# Reading a nanobody interface with a DUF2007 protein

The target, a DUF2007 domain-containing protein from Carboxylicivirga: MTDDNTKLVSVFNGSPMEVEMVCQILNDNGIEASMSNQLIGTIAPHHAIAGADVFVKESDKDKALEWVKEFNNSAKA

The starting nanobody (VHH): QVQLQESGGGLVQPGGSLRLSCAASGFTFSKYLMYWVRQAPEKGLEWVSTIFAKGSPTYYKDSVKGRFTVSRDNAKNTLYLQMNSLKPEDAAQYYCAKYASEDDYNYYGLEFGTYRGQGTQVTVSS

The two are predicted to dock like this:
């Protein structure tokens, strides 16, 4: 049985500064989050255009998206 | 129109303290989260701290946790950053920032969908 609960999914895309902030918010609230970690020679140029991503485990996706939504509501209400 | 004006910077010795202020106008300050960013000559913009609309929760870049405290006074439309135990690496131009209400760009959000003031310089002498 393949264990798919270790997949990482993106829950936020933004500038490197925004990604650092969101990543810290998620980690401080108990959701393990990481910034995009570009492997040399394997990442398409669109990461440079899109900035960076915040990744969480797929099992944490829904909870992380709730935090991202709360951040957006407080930032842009 | 949104206006943000930072003040309180200056020259301090390592281990010293400064309190930065940001006067806000042109929007309903109490409805929005606010954040501090900084820029040193050899770096791009760096996120420092975030404070939500009611004064909590607050969040910090790891390198300033325990040393910096962000706060706000919504009755005075003012954002603060208390900086203690300053290090040479904290030297930078400091800006307060707000997301634009119409901004839904995820690319370079601080550059295209935010407001910031002219900044205030923090210098830490060795």
């Amino acid at each position: 049985m393949t264990d798919d609960n270790t997949k990482l999914v993106s829950v936020f895309n933004g500038s490197p500064m925004e990604v650092e902030m969101v990543c810290q918010i998620l980690n401080d609230n108990g959701i393990e989050a990481s910034m995009s970690n570009q492997l040399i020679g394997t990442i398409a140029p669109h990461h440079a255009i899109a900035g960076a991503d915040v990744f969480v485990k797929e099992s944490d996706k829904d909870k992380a998206l709730e935090w991202v939504k709360e951040f957006n509501n407080s930032a842009k209400a | 129109q949104v206006q943000l004006q930072e003040s309180g910077g200056g020259l301090v010795q390592p281990g010293g303290s400064l309190r930065l202020s940001c006067a806000a106008s042109g929007f309903t300050f109490s409805k929005y989260l606010m954040y501090w960013v900084r820029q040193a000559p050899e770096k791009g913009l760096e996120w420092v701290s975030t404070i939500f609309a009611k004064g909590s929760p607050t969040y910090y870049k790891d390198s300033v946790k325990g040393r910096f405290t962000v706060s706000r006074d919504n009755a005075k439309n003012t954002l603060y950053l208390q900086m203690n135990s300053l290090k040479p690496e904290d030297a930078a131009q400091y800006y307060c920032a707000k997301y634009a209400s119409e901004d839904d760009y995820n690319y370079y959000g601080l550059e295209f969908g935010t407001y910031r003031g002219q900044g205030t310089q923090v210098t830490v002498s060795s």

The site is mostly helical. Target residues M17, M21, I25 and F71 offer a hydrophobic surface, accompanied by acidic E18, E20 and D28, polar Q24 and N29, and the chain's end from S74 to A77. The binder meets it with all three CDRs and part of its framework. Numbering runs sequentially along each chain and follows no antibody scheme.

All structures and binding effects here are computed predictions, not measurements. Every swap is in the binder, and each mutant is compared with the working design, the best one so far.

## The CDRs and the hydrophobic surface

What happens when F52G in CDR2 is paired with G109D in CDR3?

Result: Predicted affinity falls sharply, and the mutant cannot be placed reliably. Binder F52 lies against target F71 and S74, whereas G109 has no steady partner. Losing the ring is a plausible cause, though the added charge may contribute.

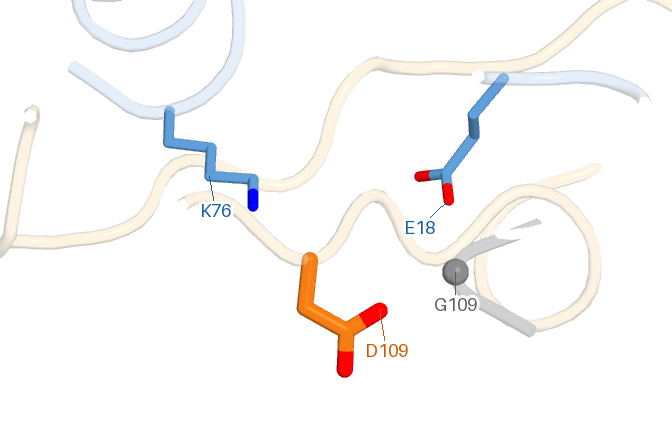
G109D, with the mutant laid onto the earlier pose, shows the old residue in gray, the new in orange and target E18 and K76 in blue. Only one of the repeated predictions is pictured each time, with dashes for its possible hydrogen bonds; the text counts only contacts that most of the models share.

How does Y32F in CDR1 fare alongside G109V?

Result: Predicted affinity falls, again without a trustworthy pose. Binder Y32 rests on target K76 and A77, and phenylalanine removes only its hydroxyl. Both mutants so far replace G109, so CDR3 may need glycine's flexibility, but neither isolates that effect.

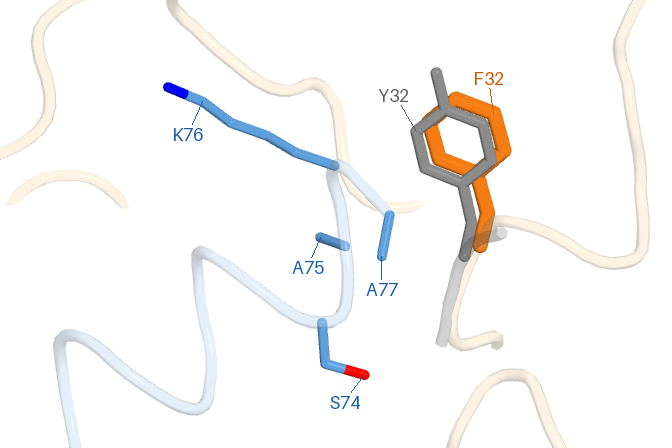
Y32F is shown beside target S74, A75, K76 and A77.

What does T50L in CDR2 do alone?

Result: Predicted affinity rises. Both side chains touch target M21, but leucine is larger and wholly nonpolar, which probably suits methionine better. The pose shifts: binder F52 gains target I25 and E70, while binder Y32 leaves K76 and L33 leaves A75. T50L enters the working design.

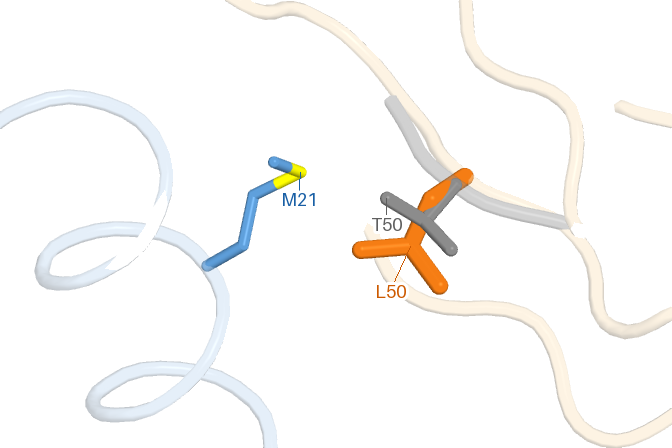
T50L is shown with target M21.

## The rim and CDR3

What follows from K31V in CDR1 with S101Y in CDR3?

Result: Predicted affinity holds about level. Binder position 31 trades contact with target A77 for a glancing touch on S74. The new tyrosine reaches target K76, and binder E111 meets target M17. These added contacts bring no net benefit, and neither swap is kept.

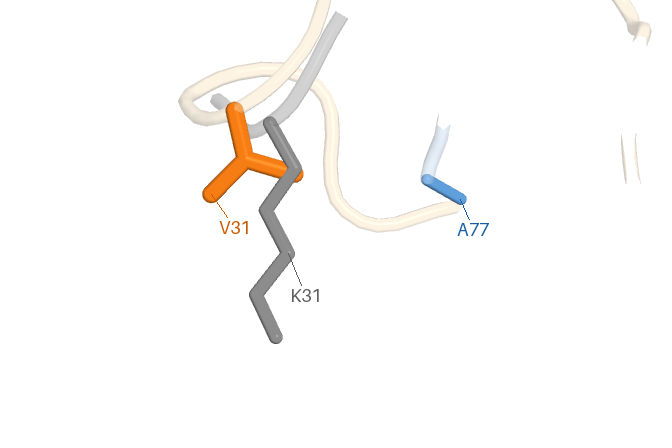
K31V is shown near target A77.

What is the effect of S56N in CDR2?

Result: Predicted affinity is essentially unchanged. Neither serine nor asparagine engages the target steadily, so exchanging these small polar groups probably matters little. The working design retains S56.

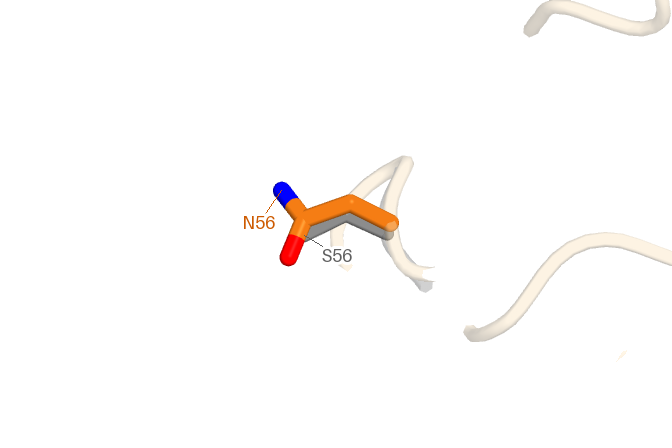
S56N is shown with no target residue close enough to draw.

How do Y99R and F112Y, both in CDR3, act together?

Result: Predicted affinity stays about the same. Binder Y99 hydrogen-bonds to target E18 and also touches M21, F71 and A75. In a shifted pose, arginine keeps F71 and forms a salt bridge with E18, perhaps offsetting the lost packing. Binder position 112 loses its faint contact with target M17. The pair is set aside.

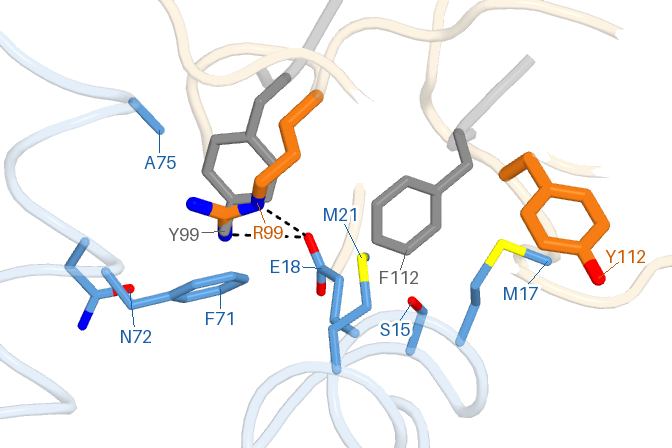
Y99R and F112Y appear among target S15, M17, E18, M21, F71, N72 and A75.

What if F112Y is instead combined with Y108E, also in CDR3?

Result: This time predicted affinity rises. Binder Y108 lies against target S15, I49 and A50, but glutamate has no lasting contact, and binder Y112 only grazes S15. The contacts do not explain the gain, and neither swap is tested alone. Both are carried forward.

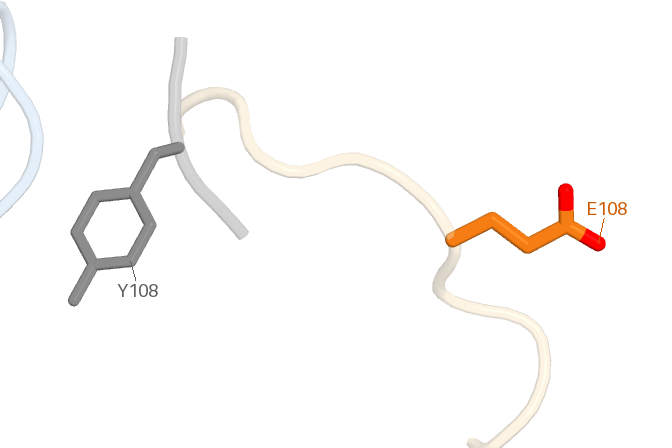
Y108E is shown with the old binder laid onto the new pose and no target residue within drawing range.

## CDR1 and CDR2 along the helices

What comes of the neighbouring CDR1 swaps Y32M and L33H?

Result: There is little change in predicted affinity. Methionine loses the tyrosine's hydrogen bond to the backbone of target A77. Histidine keeps leucine's contacts with target F71 and S74, still bonds to S74, and adds a hydrogen bond to the E70 backbone. As the pose moves, binder L50 gains target F71, while binder F52 loses F71 and S74. Gains and losses seem to cancel, and neither swap is adopted.

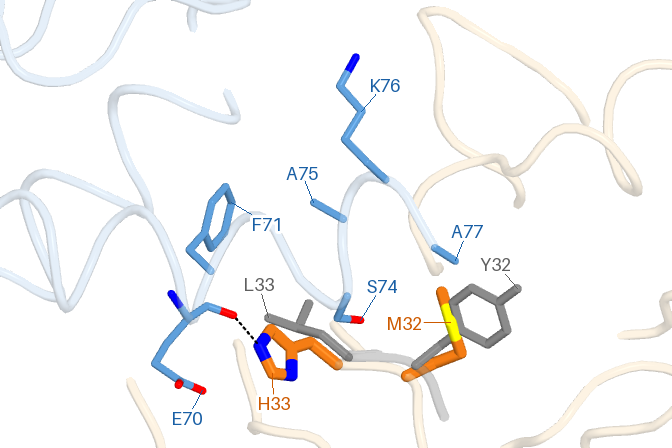
L33H and Y32M are shown with target E70, F71 and S74 through A77.

How does the design respond to Y59R in CDR2?

Result: Predicted affinity falls steeply, and no dependable pose emerges. Binder Y59 lies on target I25 and D28 and hydrogen-bonds to N29. Arginine could in principle pair with D28, but its flexible chain apparently cannot replace the ring.

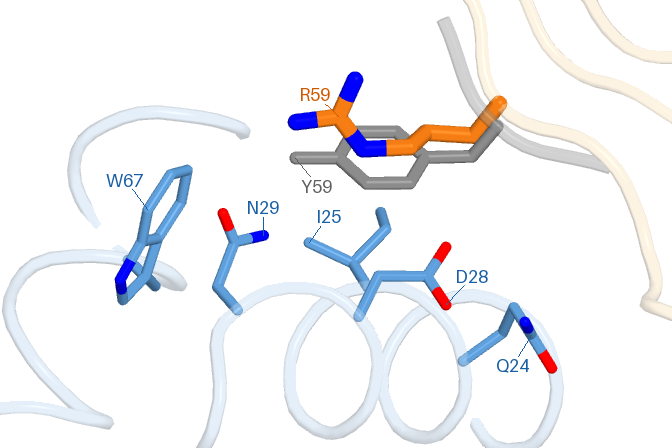
Y59R is shown beside target Q24, I25, D28, N29 and W67.

What about Y59E, together with L110V in CDR3?

Result: Predicted affinity falls a long way. Glutamate touches target Q24, I25 and D28, but loses the N29 bond and places a negative charge near D28, where repulsion is likely. The pose shifts, separating binder Y32 from target A77 and binder L33 from target S74. Binder position 110 has no steady contact in either form, making Y59E the likelier cause.

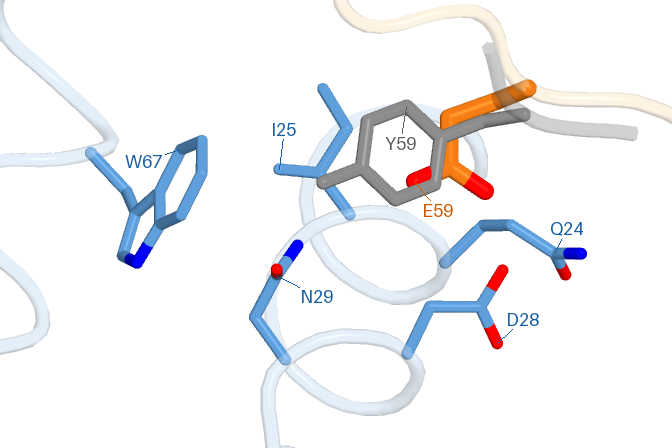
Y59E appears with target Q24, I25, D28, N29 and W67.

What does L33W do on its own?

Result: It brings a large fall in predicted affinity. Tryptophan keeps target F71 and S74 and reaches I25, but a different hydrogen bond replaces the backbone-to-backbone link with S74. In the altered pose, binder F52 loses those same three target residues. The bulky ring appears to displace a useful neighbour.

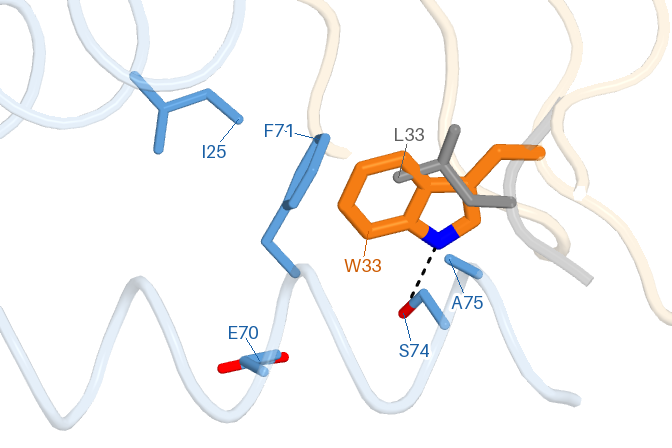
L33W is shown among target I25, E70, F71, S74 and A75.

How does Y59R behave with Y112D in CDR3?

Result: Predicted affinity again falls sharply, with no credible placement. Binder Y112 only brushes target S15, whereas Y59 engages target I25, D28 and N29. Since Y59R alone causes a large fall, this mutant says little about Y112D.

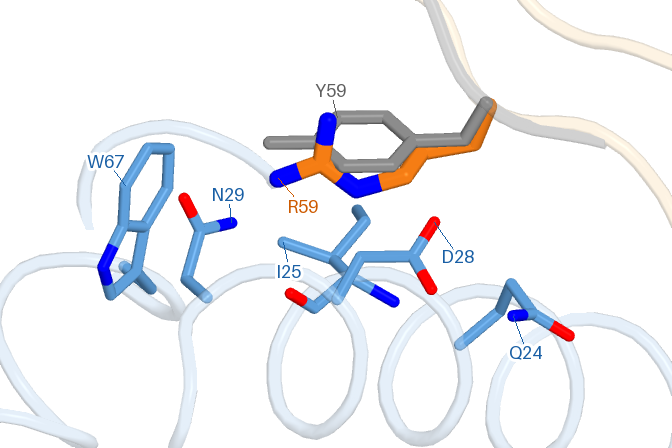
Y59R, with the mutant laid onto the earlier pose, is shown near target Q24, I25, D28, N29 and W67.

What happens when L33P accompanies Y99I?

Result: Predicted affinity falls heavily, and the pose changes. Proline, which lacks a backbone NH and restricts loop shape, loses the bond to target S74 and only skims F71 and N73. Isoleucine retains target F71 but gives up E18 and A75. Either swap could be responsible.

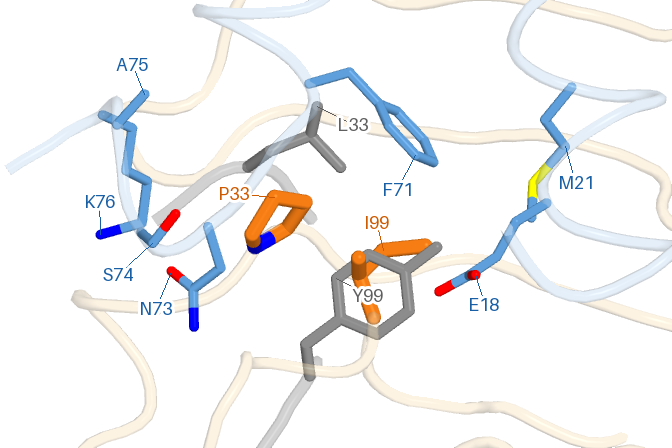
Y99I and L33P appear with target E18, M21, F71 and N73 through K76.

What do A53P and Y59H do together in CDR2?

Result: Predicted affinity rises. Proline meets target S74, where alanine has no steady contact. Histidine preserves ring packing on target I25 and D28 and moves the hydrogen bond from N29 to D28. Binder P57 also gains target W67, although binder W47 loses a bond to target E20. A closer CDR2 fit may explain the gain, but the credit cannot be divided. Both swaps join the working design.

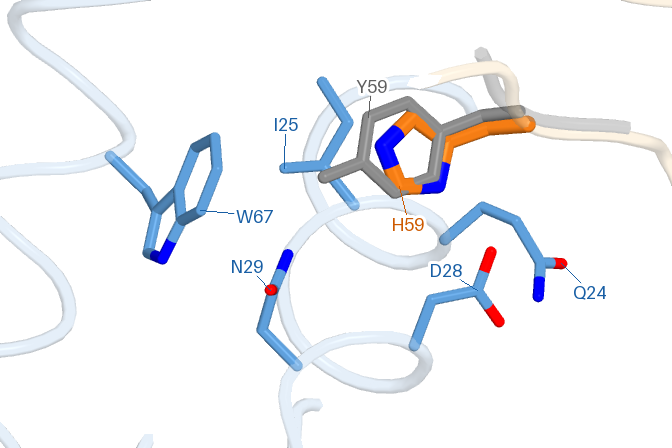
Y59H is shown against target Q24, I25, D28, N29 and W67.

## The binder's aromatic side chains

How does H59R fare with S101E in CDR3?

Result: Predicted affinity falls markedly, and the pose becomes uncertain. Binder H59 engages target I25 and D28, while S101 lightly touches target K76 and A77. Every mutant with arginine at 59 fares badly, which points to H59R without clearing S101E.

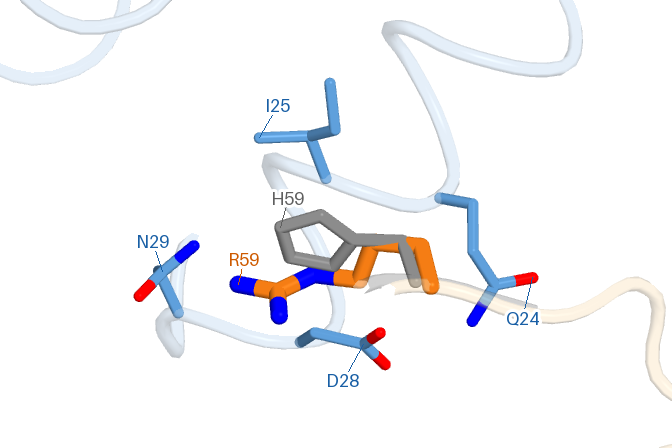
H59R is shown with target Q24, I25, D28 and N29.

What follows from F52Y combined with H59Y?

Result: Predicted affinity remains roughly level. Binder Y52 keeps phenylalanine's contacts with target I25, E70, F71 and S74. Binder Y59 bonds to target N29 again and D62 to target Q24, while binder L50 and P57 lose target I25 and W67, respectively. Both swapped positions seem to accept a related ring. The working design keeps F52 and H59.

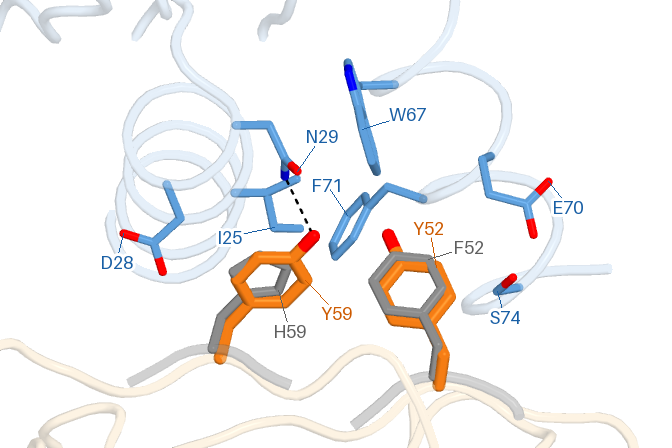
F52Y and H59Y appear among target I25, D28, N29, W67, E70, F71 and S74.

What is the effect of Y99W alone?

Result: Predicted affinity falls. Tryptophan keeps target E18 and M21, exchanges A75 and K76 for F12, V22 and F71, and hydrogen-bonds to N72. However, binder L33 and F52 both lose target S74, including the L33 backbone bond. Those losses may outweigh the additions, even with binder K31 now bonding to S74.

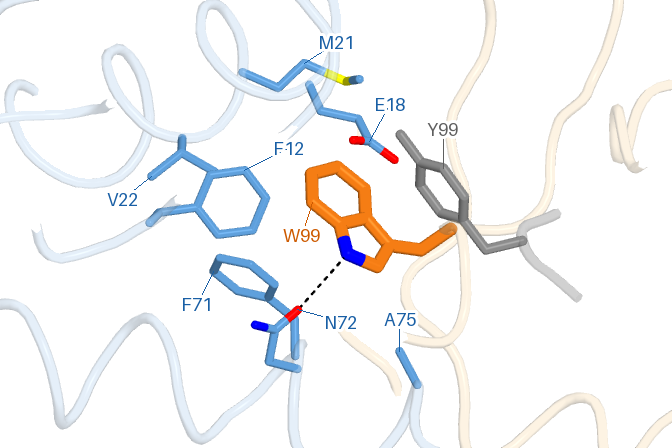
Y99W is shown with target F12, E18, M21, V22, F71, N72 and A75.

What comes of Y35M in CDR1 with F52S?

Result: Predicted affinity falls far below that of the working design. Methionine preserves the tyrosine's contact with target M21. Serine replaces packing on target I25, E70, F71 and S74 with a hydrogen bond to E70, and the pose shifts. The missing ring at 52 is the likeliest cause, although, as with F52G, a second swap clouds the comparison.

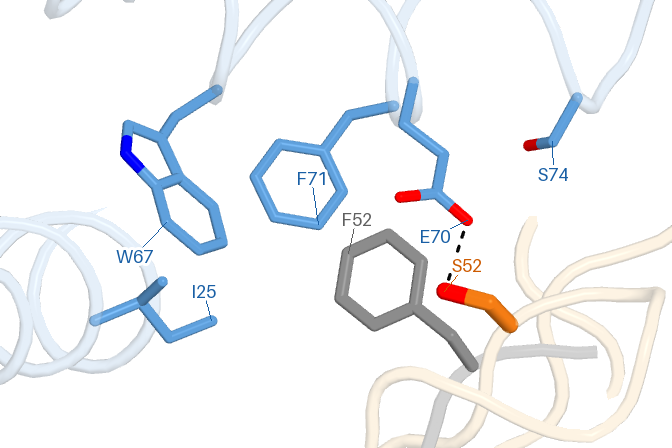
F52S is shown beside target I25, W67, E70, F71 and S74.

## The whole interface

The best design carries T50L, A53P, Y59H, Y108E and F112Y, and its predicted affinity is far above that of the start.

Its sequence: QVQLQESGGGLVQPGGSLRLSCAASGFTFSKYLMYWVRQAPEKGLEWVSLIFPKGSPTHYKDSVKGRFTVSRDNAKNTLYLQMNSLKPEDAAQYYCAKYASEDDYNYEGLEYGTYRGQGTQVTVSS

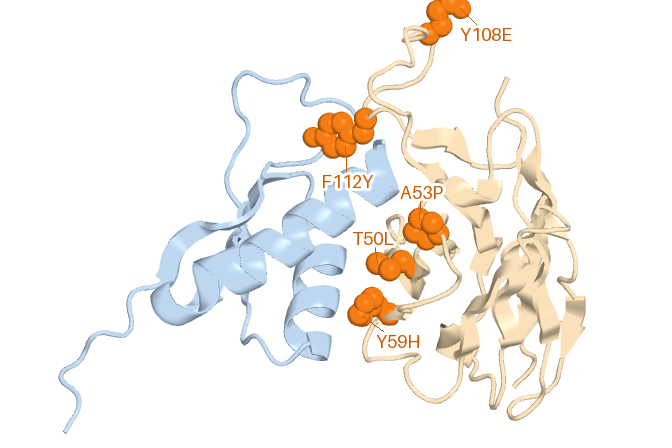
The final complex shows the target in pale blue, the binder in pale orange and side chains that differ from the start as orange spheres.

The predictions favor a binder that covers the target's hydrophobic surface with well-sized side chains. Leucine is preferred to threonine at binder position 50, against target M21 and I25. Position 52 does best with phenylalanine or tyrosine, spanning target I25, E70, F71 and S74. Position 59 suits a ring that can hydrogen-bond, either histidine to target D28 or tyrosine to N29. Binder L33 supplies a backbone link to target S74, which P53 also touches, and binder Y99 covers target E18 and M21. Histidine at 33 and arginine at 99 are tolerated in the pairs tried.

The binder's framework is never varied, but in the model V37, L45 and W47 cover target M17, while binder K61 and K65 form salt bridges with target E20 and D28.

The predictions disfavor arginine at binder position 59 and tryptophan at 33 or 99. Paired swaps also argue, less directly, against glutamate at 59, small residues at 52, proline at 33 with isoleucine at 99, and replacing G109. Across the series, they favor preserving the fit around target I25, F71 and S74 over adding bulk to reach more residues.